The target is large ribosomal subunit protein uL24 from Baumannia cicadellinicola subsp. Homalodisca coagulata.

Target sequence: MATKIRCTDEVIVLTGKYKGKRGIVIAIYSLGKAIVSGINIVKKHQKPVPALNKTGGIIEKESVIHISNLTIFNTKMNQADRVSFKTINGKKVRVFKSNGQTIN

Starting nanobody binder, numbered sequentially along its chain: QVQLVESGGGMVQPGGSLRLSCAASGFTESTDTMSWVRRAPGKGPEWVSVIAYRVSQKSYADSVEGRFTISRDNAKNTLYLQMNSLKPEDTALYYCARFTYEGGILEMYWGQGTQVTVSS

Modelled complex:
């Protein structure tokens, strides 16, 4: 199945505490789970990891959000948008529905 | 086991350039995205750029777009950030960051950071 939202896309949150917030998709995992920059920040007790210069304590980090709660953000049009598909030279590419521009 | 080591920071004048590197080792999954995150004095983390394993897929924060270029060498497990047209507001500790999601557990790894100072 072709995935509409991919890593590195700029997205906007559709529901919940972060509704209307924009972010960049950092990671997408199985079962439609994604990490988006600045979204679903939670506090977590982190163990010290001296080899990685992690001192431990209470930190804030992003937690998963389901892709169904996200849509693509069209920065040129400065608005939430949808992903459509266009075939160019026999290859299926994603485009913004509002203006037909390619999503990279 | 896992390790992220940033390097390439320093002091530059406004308008200058720097190239940051991050060496990654010990990760079992090679297809994770990698990111640059910065923390200015007294401020929280700001996601600067992210790049997928497929290196043509990358994105930038609005504040750096057009000036910074992220890249990665998957064979060397190395992440880069070319920073051009540097401004005083780019002064920060820059971290290489990576999420892993193994066995239902989400973990975020950061390196020690490399300092970038842009002074006028």
């Amino acid at each position: 199945m072709a995935t509409k939202i991919r890593c590195t896309d700029e997205v906007i949150v559709l529901t919940g505490k972060y509704k209307g917030k924009r972010g960049i998709v950092i990671a997408i995992y199985s079962l439609g789970k994604a990490i988006v920059s600045g979204i679903n920040i939670v506090k977590k007790h982190q163990k010290p990891v001296p080899a990685l210069n992690k001192t431990g304590g209470i930190i804030e980090k992003e937690s998963v959000i389901h892709i169904s709660n996200l849509t693509i953000f069209n920065t040129k049009m400065n608005q939430a948008d949808r992903v459509s598909f266009k075939t160019i030279n026999g290859k299926k590419v994603r485009v913004f529905k509002s203006n037909g521009q390619t999503i990279n | 086991q896992v390790q992220l080591v940033e390097s390439g920071g320093g002091m530059v004048q406004p308008g200058g350039s720097l190239r940051l590197s991050c060496a990654a080792s010990g990760f079992t999954e090679s297809t994770d995205t990698m990111s640059w995150v910065r923390r200015a004095p007294g401020k929280g983390p700001e996601w600067v750029s992210v790049i997928a394993y497929r290196v043509s897929q990358k994105s930038y924060a609005d504040s750096v777009e057009g000036r910074f270029t992220i890249s990665r060498d998957n064979a060397k497990n190395t992440l880069y950030l070319q920073m051009n047209s540097l401004k005083p507001e780019d002064t920060a500790l820059y971290y290489c960051a990576r999420f892993t999601y193994e066995g239902g557990i989400l973990e975020m790894y950061w390196g020690q950071g490399t300092q970038v100072t842009v002074s006028s």

All structures and binding outcomes here are computed, not measured.

Is the Q57N+T100V+L106Y+M108E variant worth pursuing for binding?

Prediction: No, it is expected to bind worse than the starting design. In the original CDR3 loop, L106 rests against target I35 and M108 makes a backbone hydrogen bond to target K54, while binder Q57 and T100 only graze the surface. The variant cannot be placed reliably, so its contacts cannot explain the loss.

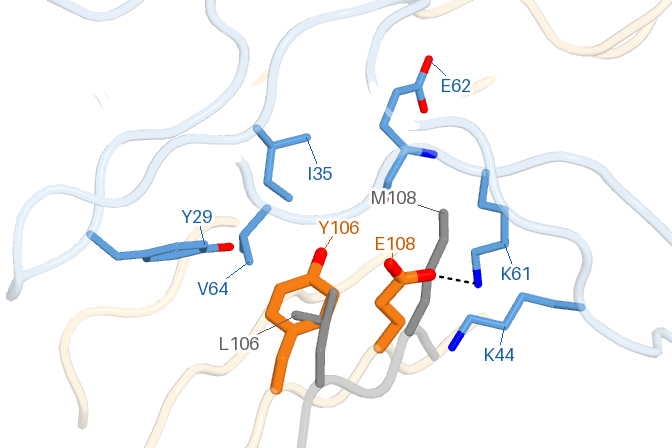
L106Y+M108E near target Y29, I35 and K61, with the old binder overlaid on the new pose, old side chains gray, new ones orange and target residues blue. Only one of the repeated predictions is pictured each time, with dashes for its possible hydrogen bonds; the description keeps to bonds found in a majority of the models.

Does Q57S+Y101E+L106Y+M108D favor or disfavor binding?

Prediction: It disfavors modelled binding. Binder Y101 and L106, which lie against target Y29 and I35 respectively, are both replaced, and CDR3 gains two acidic side chains. The resulting pose is too uncertain to show what they do.

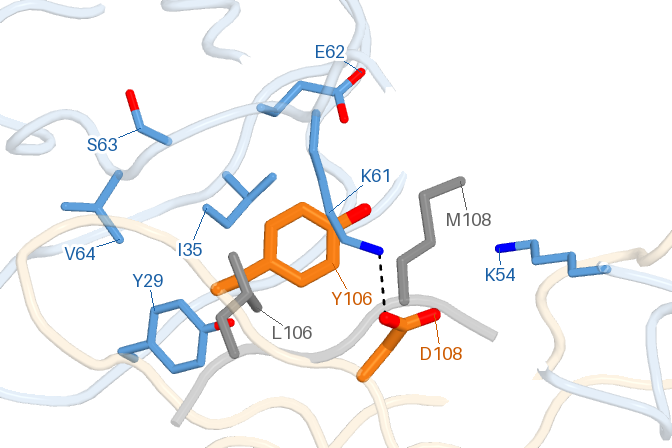
L106Y+M108D with target Y29, I35, K54 and K61.

What's the binding outcome of G103D+L106Y?

Prediction: A computed reduction. Binder G103 has no stable contact, though replacing a glycine can restrict a loop's shape, and tyrosine is bulkier than the leucine beside target I35. Either could matter, but no dependable pose emerges.

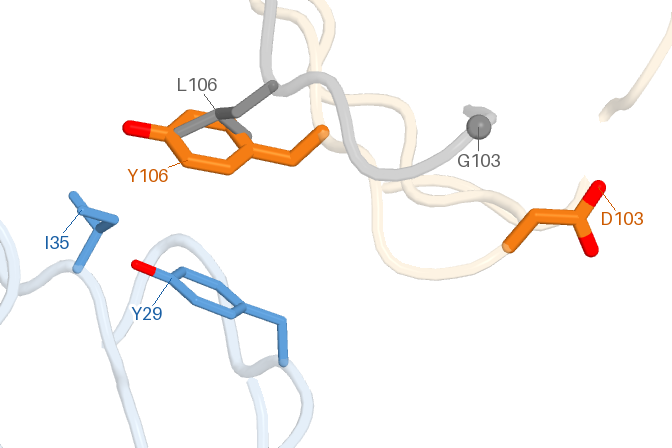
G103D+L106Y with target Y29 and I35, the old binder overlaid on the new pose.

Claim: T33S+I105D+L106Y+M108D binds better than the best design so far. Agree or disagree?

Prediction: Disagree; it is modelled as about equal, so the starting design stays. Binder D108 trades the backbone bond to target K54 for salt bridges with K44 and K61, and binder Y106 meets target Y29 instead of I35. Binder S33 keeps the hydrogen bond to the target's I26 backbone but loses threonine's packing against C7 and I26. Binder position 105 stays unengaged. Gains and losses may cancel.

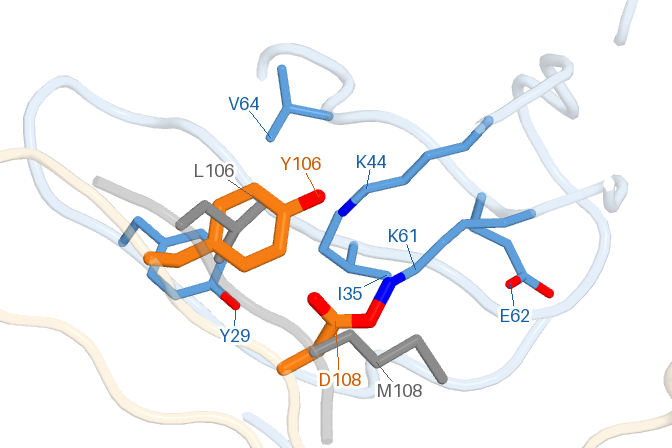
L106Y+M108D with target Y29, I35, K44 and K61, the old binder overlaid on the new pose.

What's V55D+Y101E+L106Y+M108D likely to do to binding?

Prediction: Likely enhance it slightly, and all four substitutions carry forward. Binder E101 still lies against target Y29 and now also hydrogen-bonds to the side chain and backbone of target S30, both suitable donors for a carboxylate. Binder Y106 leaves target I35 to reach Y29, K33 and V64, and also bonds to the target's S30 backbone. Binder D108 pairs with the positive target K61.

Those three substitutions also appear in the unsuccessful second step, accompanied by Q57S instead of V55D. Binder position 55 has no lasting contact before or after, so the contacts leave the difference unexplained.

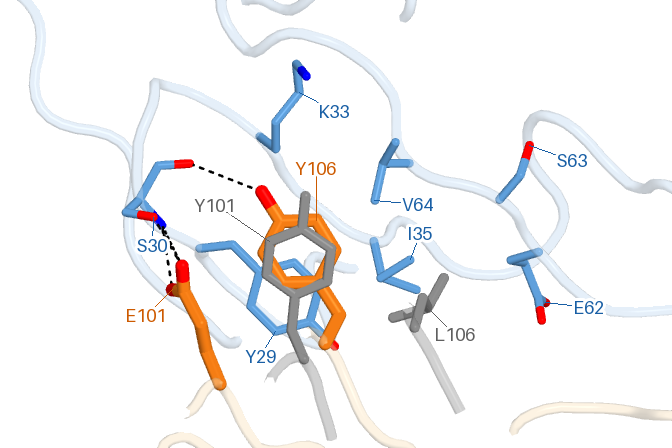
Y101E+L106Y with target Y29, S30, K33, I35 and V64.

Is the T33S+Q57S+E101L+E102R variant worth pursuing?

Prediction: Not for binding, which is computed to be about unchanged. Binder L101 gives up the hydrogen bonds to target S30 but still covers Y29 and S30, suggesting those bonds are not indispensable. On the binder, S33 again sheds packing, S57 still meets target T8, and R102 finds no partner. New contacts with target A27, L52 and N53 may compensate.

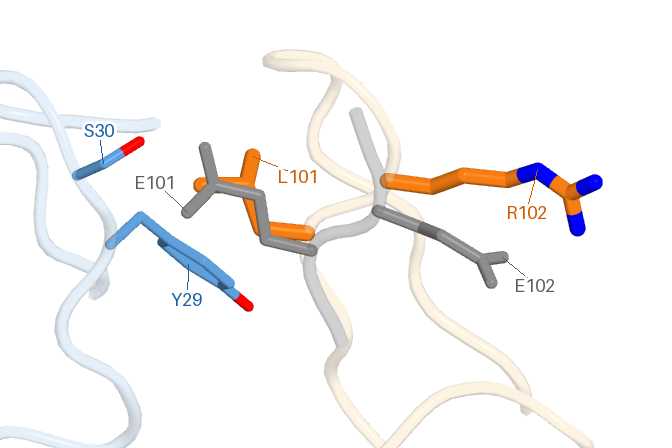
E101L+E102R with target Y29 and S30.

Does D32L+Q57S+E101A+E107N favor or disfavor binding?

Prediction: It strongly disfavors modelled binding. Alanine cannot reproduce binder E101's hydrogen bonds to target S30 and offers little surface to target Y29. That is a plausible cause, but four substitutions and an unreliable pose leave it unproven.

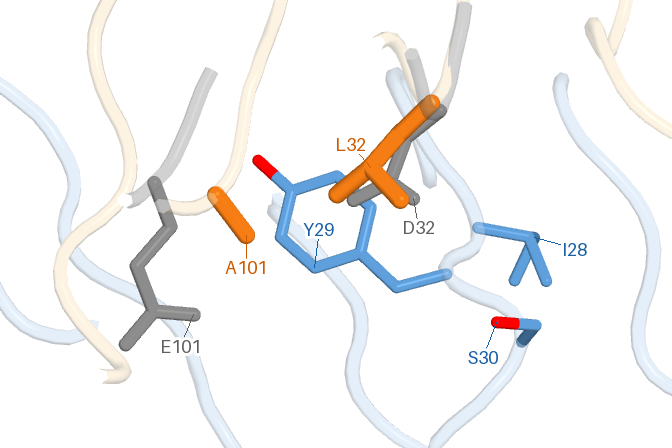
D32L+E101A with target I28, Y29 and S30, the old binder overlaid on the new pose.

What's the binding outcome of S30E+Q57S in the binder?

Prediction: A computed improvement, and both are kept. Binder position 30, in CDR1, makes no stable contact either way, while shortening binder Q57 to serine loosens its touch on target T8 and N104. The contacts don't explain the gain, though extra negative charge might suit this lysine-rich target.

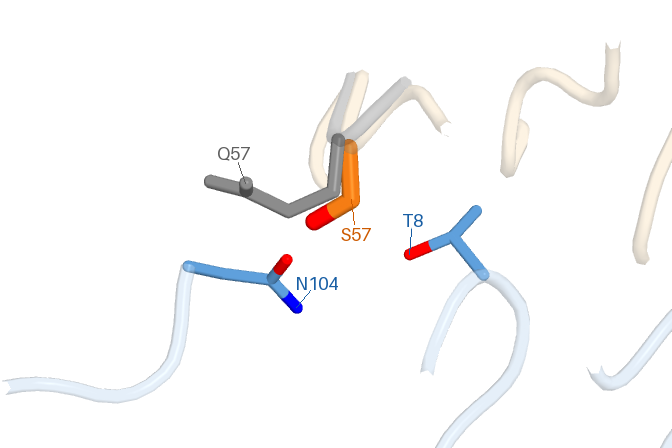
Q57S with target T8 and N104.

Claim: K58T+E102R binds better than the best design so far. Agree or disagree?

Prediction: Disagree; expected binding is about equal, and neither is kept. Binder position 58 only brushes target T8 as lysine or threonine, and position 102 has no steady partner with either charge. Both appear peripheral.

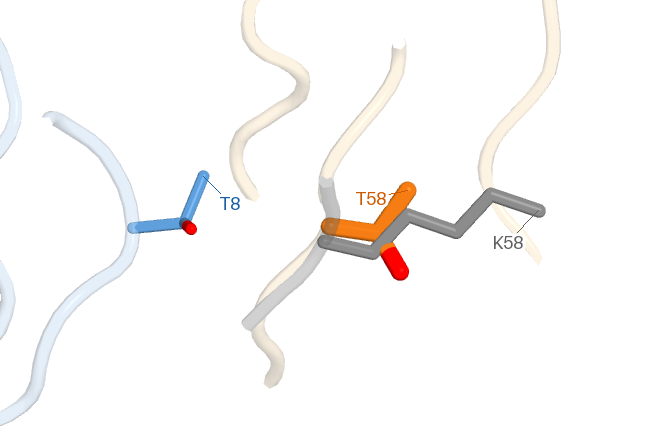
K58T with target T8.

What's D32Y+I51Y+E101Q+Y106L likely to do to binding?

Prediction: Likely diminish it. Binder Q101 keeps target Y29 but loses S30, and binder L106 moves to target I35 and E62. On the binder, Y32 reaches target Y29 while Y51 stays out of contact. The pose shifts, and binder T33 loses its hold on target C7 and I26, so the cost may extend beyond the substituted sites.

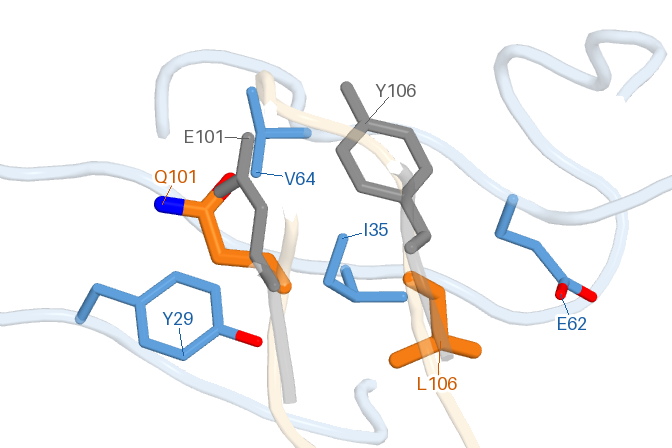
E101Q+Y106L with target Y29, I35, E62 and V64, the old binder overlaid on the new pose.

Is the T33Q+S35L+V50F+E101I variant worth pursuing for binding?

Prediction: No, it is expected to bind far worse. Binder T33, S35 and V50 all sit near target I26, and enlarging them together may crowd that strand. Isoleucine also lacks binder E101's hydrogen-bonding side chain. There is no trustworthy pose to check either idea against.

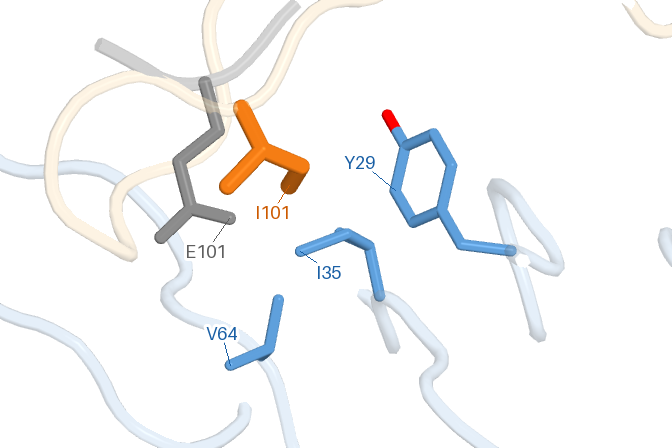
E101I with target Y29, I35 and V64, the old binder overlaid on the new pose.

Does D32L+F99H+E101Y+I105D favor or disfavor binding?

Prediction: It disfavors modelled binding. Binder F99 covers the hydrophobic target patch of I26, A27 and I35, whereas the smaller, more polar histidine reaches only I26, a plausible cost. Binder Y101 keeps a hydrogen bond to target S30 but loses the one to its backbone. Binder L32 gains target Y29, and binder D105 stays unengaged.

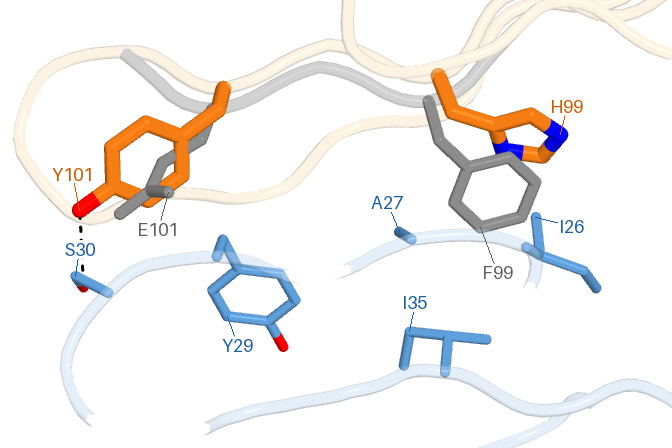
F99H+E101Y with target I26, A27, Y29, S30 and I35.

What's the binding outcome of T33S+K58T?

Prediction: No meaningful computed shift, so the best design so far stands. Without threonine's methyl group, binder S33 loses packing against target C7 and I26 yet retains the bond to the I26 backbone. Binder T58 only skims target T8. The methyl appears dispensable.

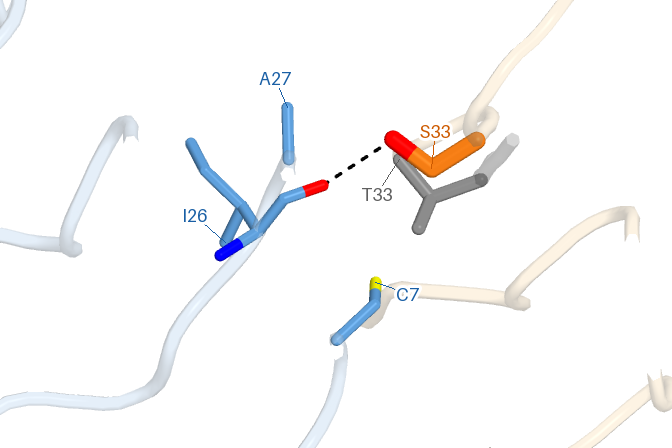
T33S with target C7, I26 and A27.

Claim: I51H+T100L+E101I+E107I binds better than the best design so far. Agree or disagree?

Prediction: Disagree; it is modelled to bind far worse. Of the replaced binder residues, only E101 engages the target firmly, at Y29 and S30. Its loss may contribute, but leucine was tolerated there, so isoleucine's branching near the backbone or the other substitutions could matter. The new pose is unresolved.

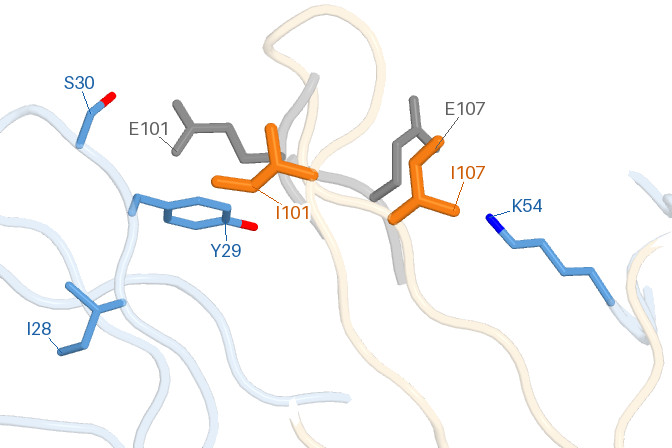
E101I+E107I with target I28, Y29, S30 and K54.

What's D32L+M34D+K58T+G103D likely to do to binding?

Prediction: Likely enhance it, and all four are kept. Where binder D32 only grazes target I28, L32 lays a hydrophobic side chain against target Y29. Binder D34 and D103 have no stable contacts, T58 remains marginal, and Y106 loses its bond to the target's S30 backbone. The leucine packing may help, but D32L also appears in two losing variants and is never tested alone.

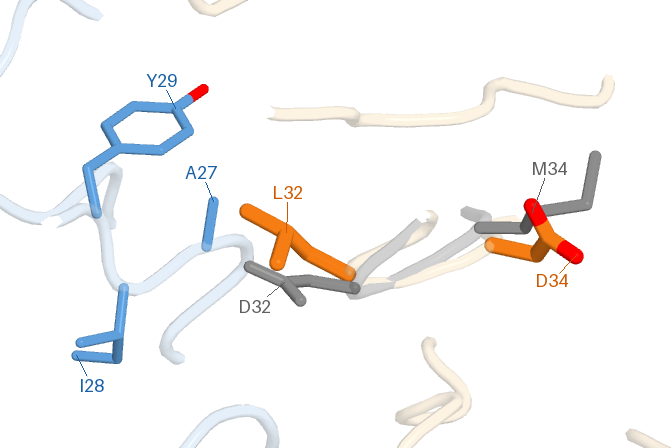
D32L+M34D with target A27, I28 and Y29.

This is the best design overall, predicted to bind far better than the start, with moderate confidence in its interface.

Final sequence: QVQLVESGGGMVQPGGSLRLSCAASGFTEETLTDSWVRRAPGKGPEWVSVIAYRDSSTSYADSVEGRFTISRDNAKNTLYLQMNSLKPEDTALYYCARFTEEDGIYEDYWGQGTQVTVSS

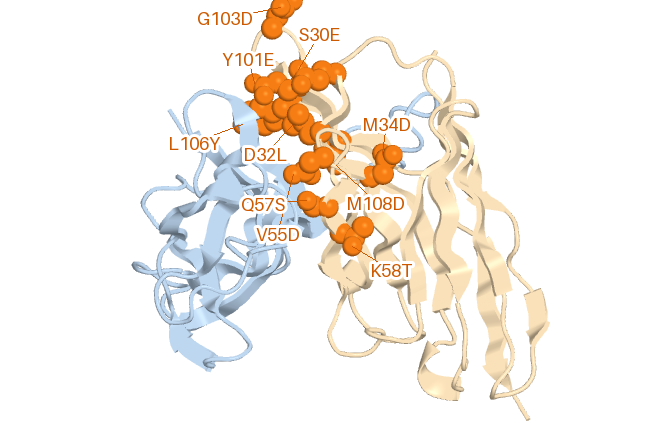
The final complex, with the target pale blue, the binder pale orange and side chains that differ from the start as orange spheres.

The predictions favor a binder that covers the target's hydrophobic strand surface. Binder F99 spans target I26, A27 and I35, framework W47 meets target I26 and hydrogen-bonds to E62, and a small hydroxyl side chain at binder position 33 bonds to the target's I26 backbone. Compact binder residues at 50, 57 and 59 sit against target T8.

Around target Y29, the favored binder combination is leucine at 32, tyrosine at 106 and glutamate at 101, which also bonds to target S30. Binder aspartate 108 complements target K61. Every improving step also adds acidic residues away from the contacts, though acidity alone does not ensure a gain.

The predictions argue against bulk at binder positions 33, 35 and 50 together, histidine at 99, and alanine or isoleucine at 101. Each warning comes from combined substitutions, so the blame on any one remains an inference.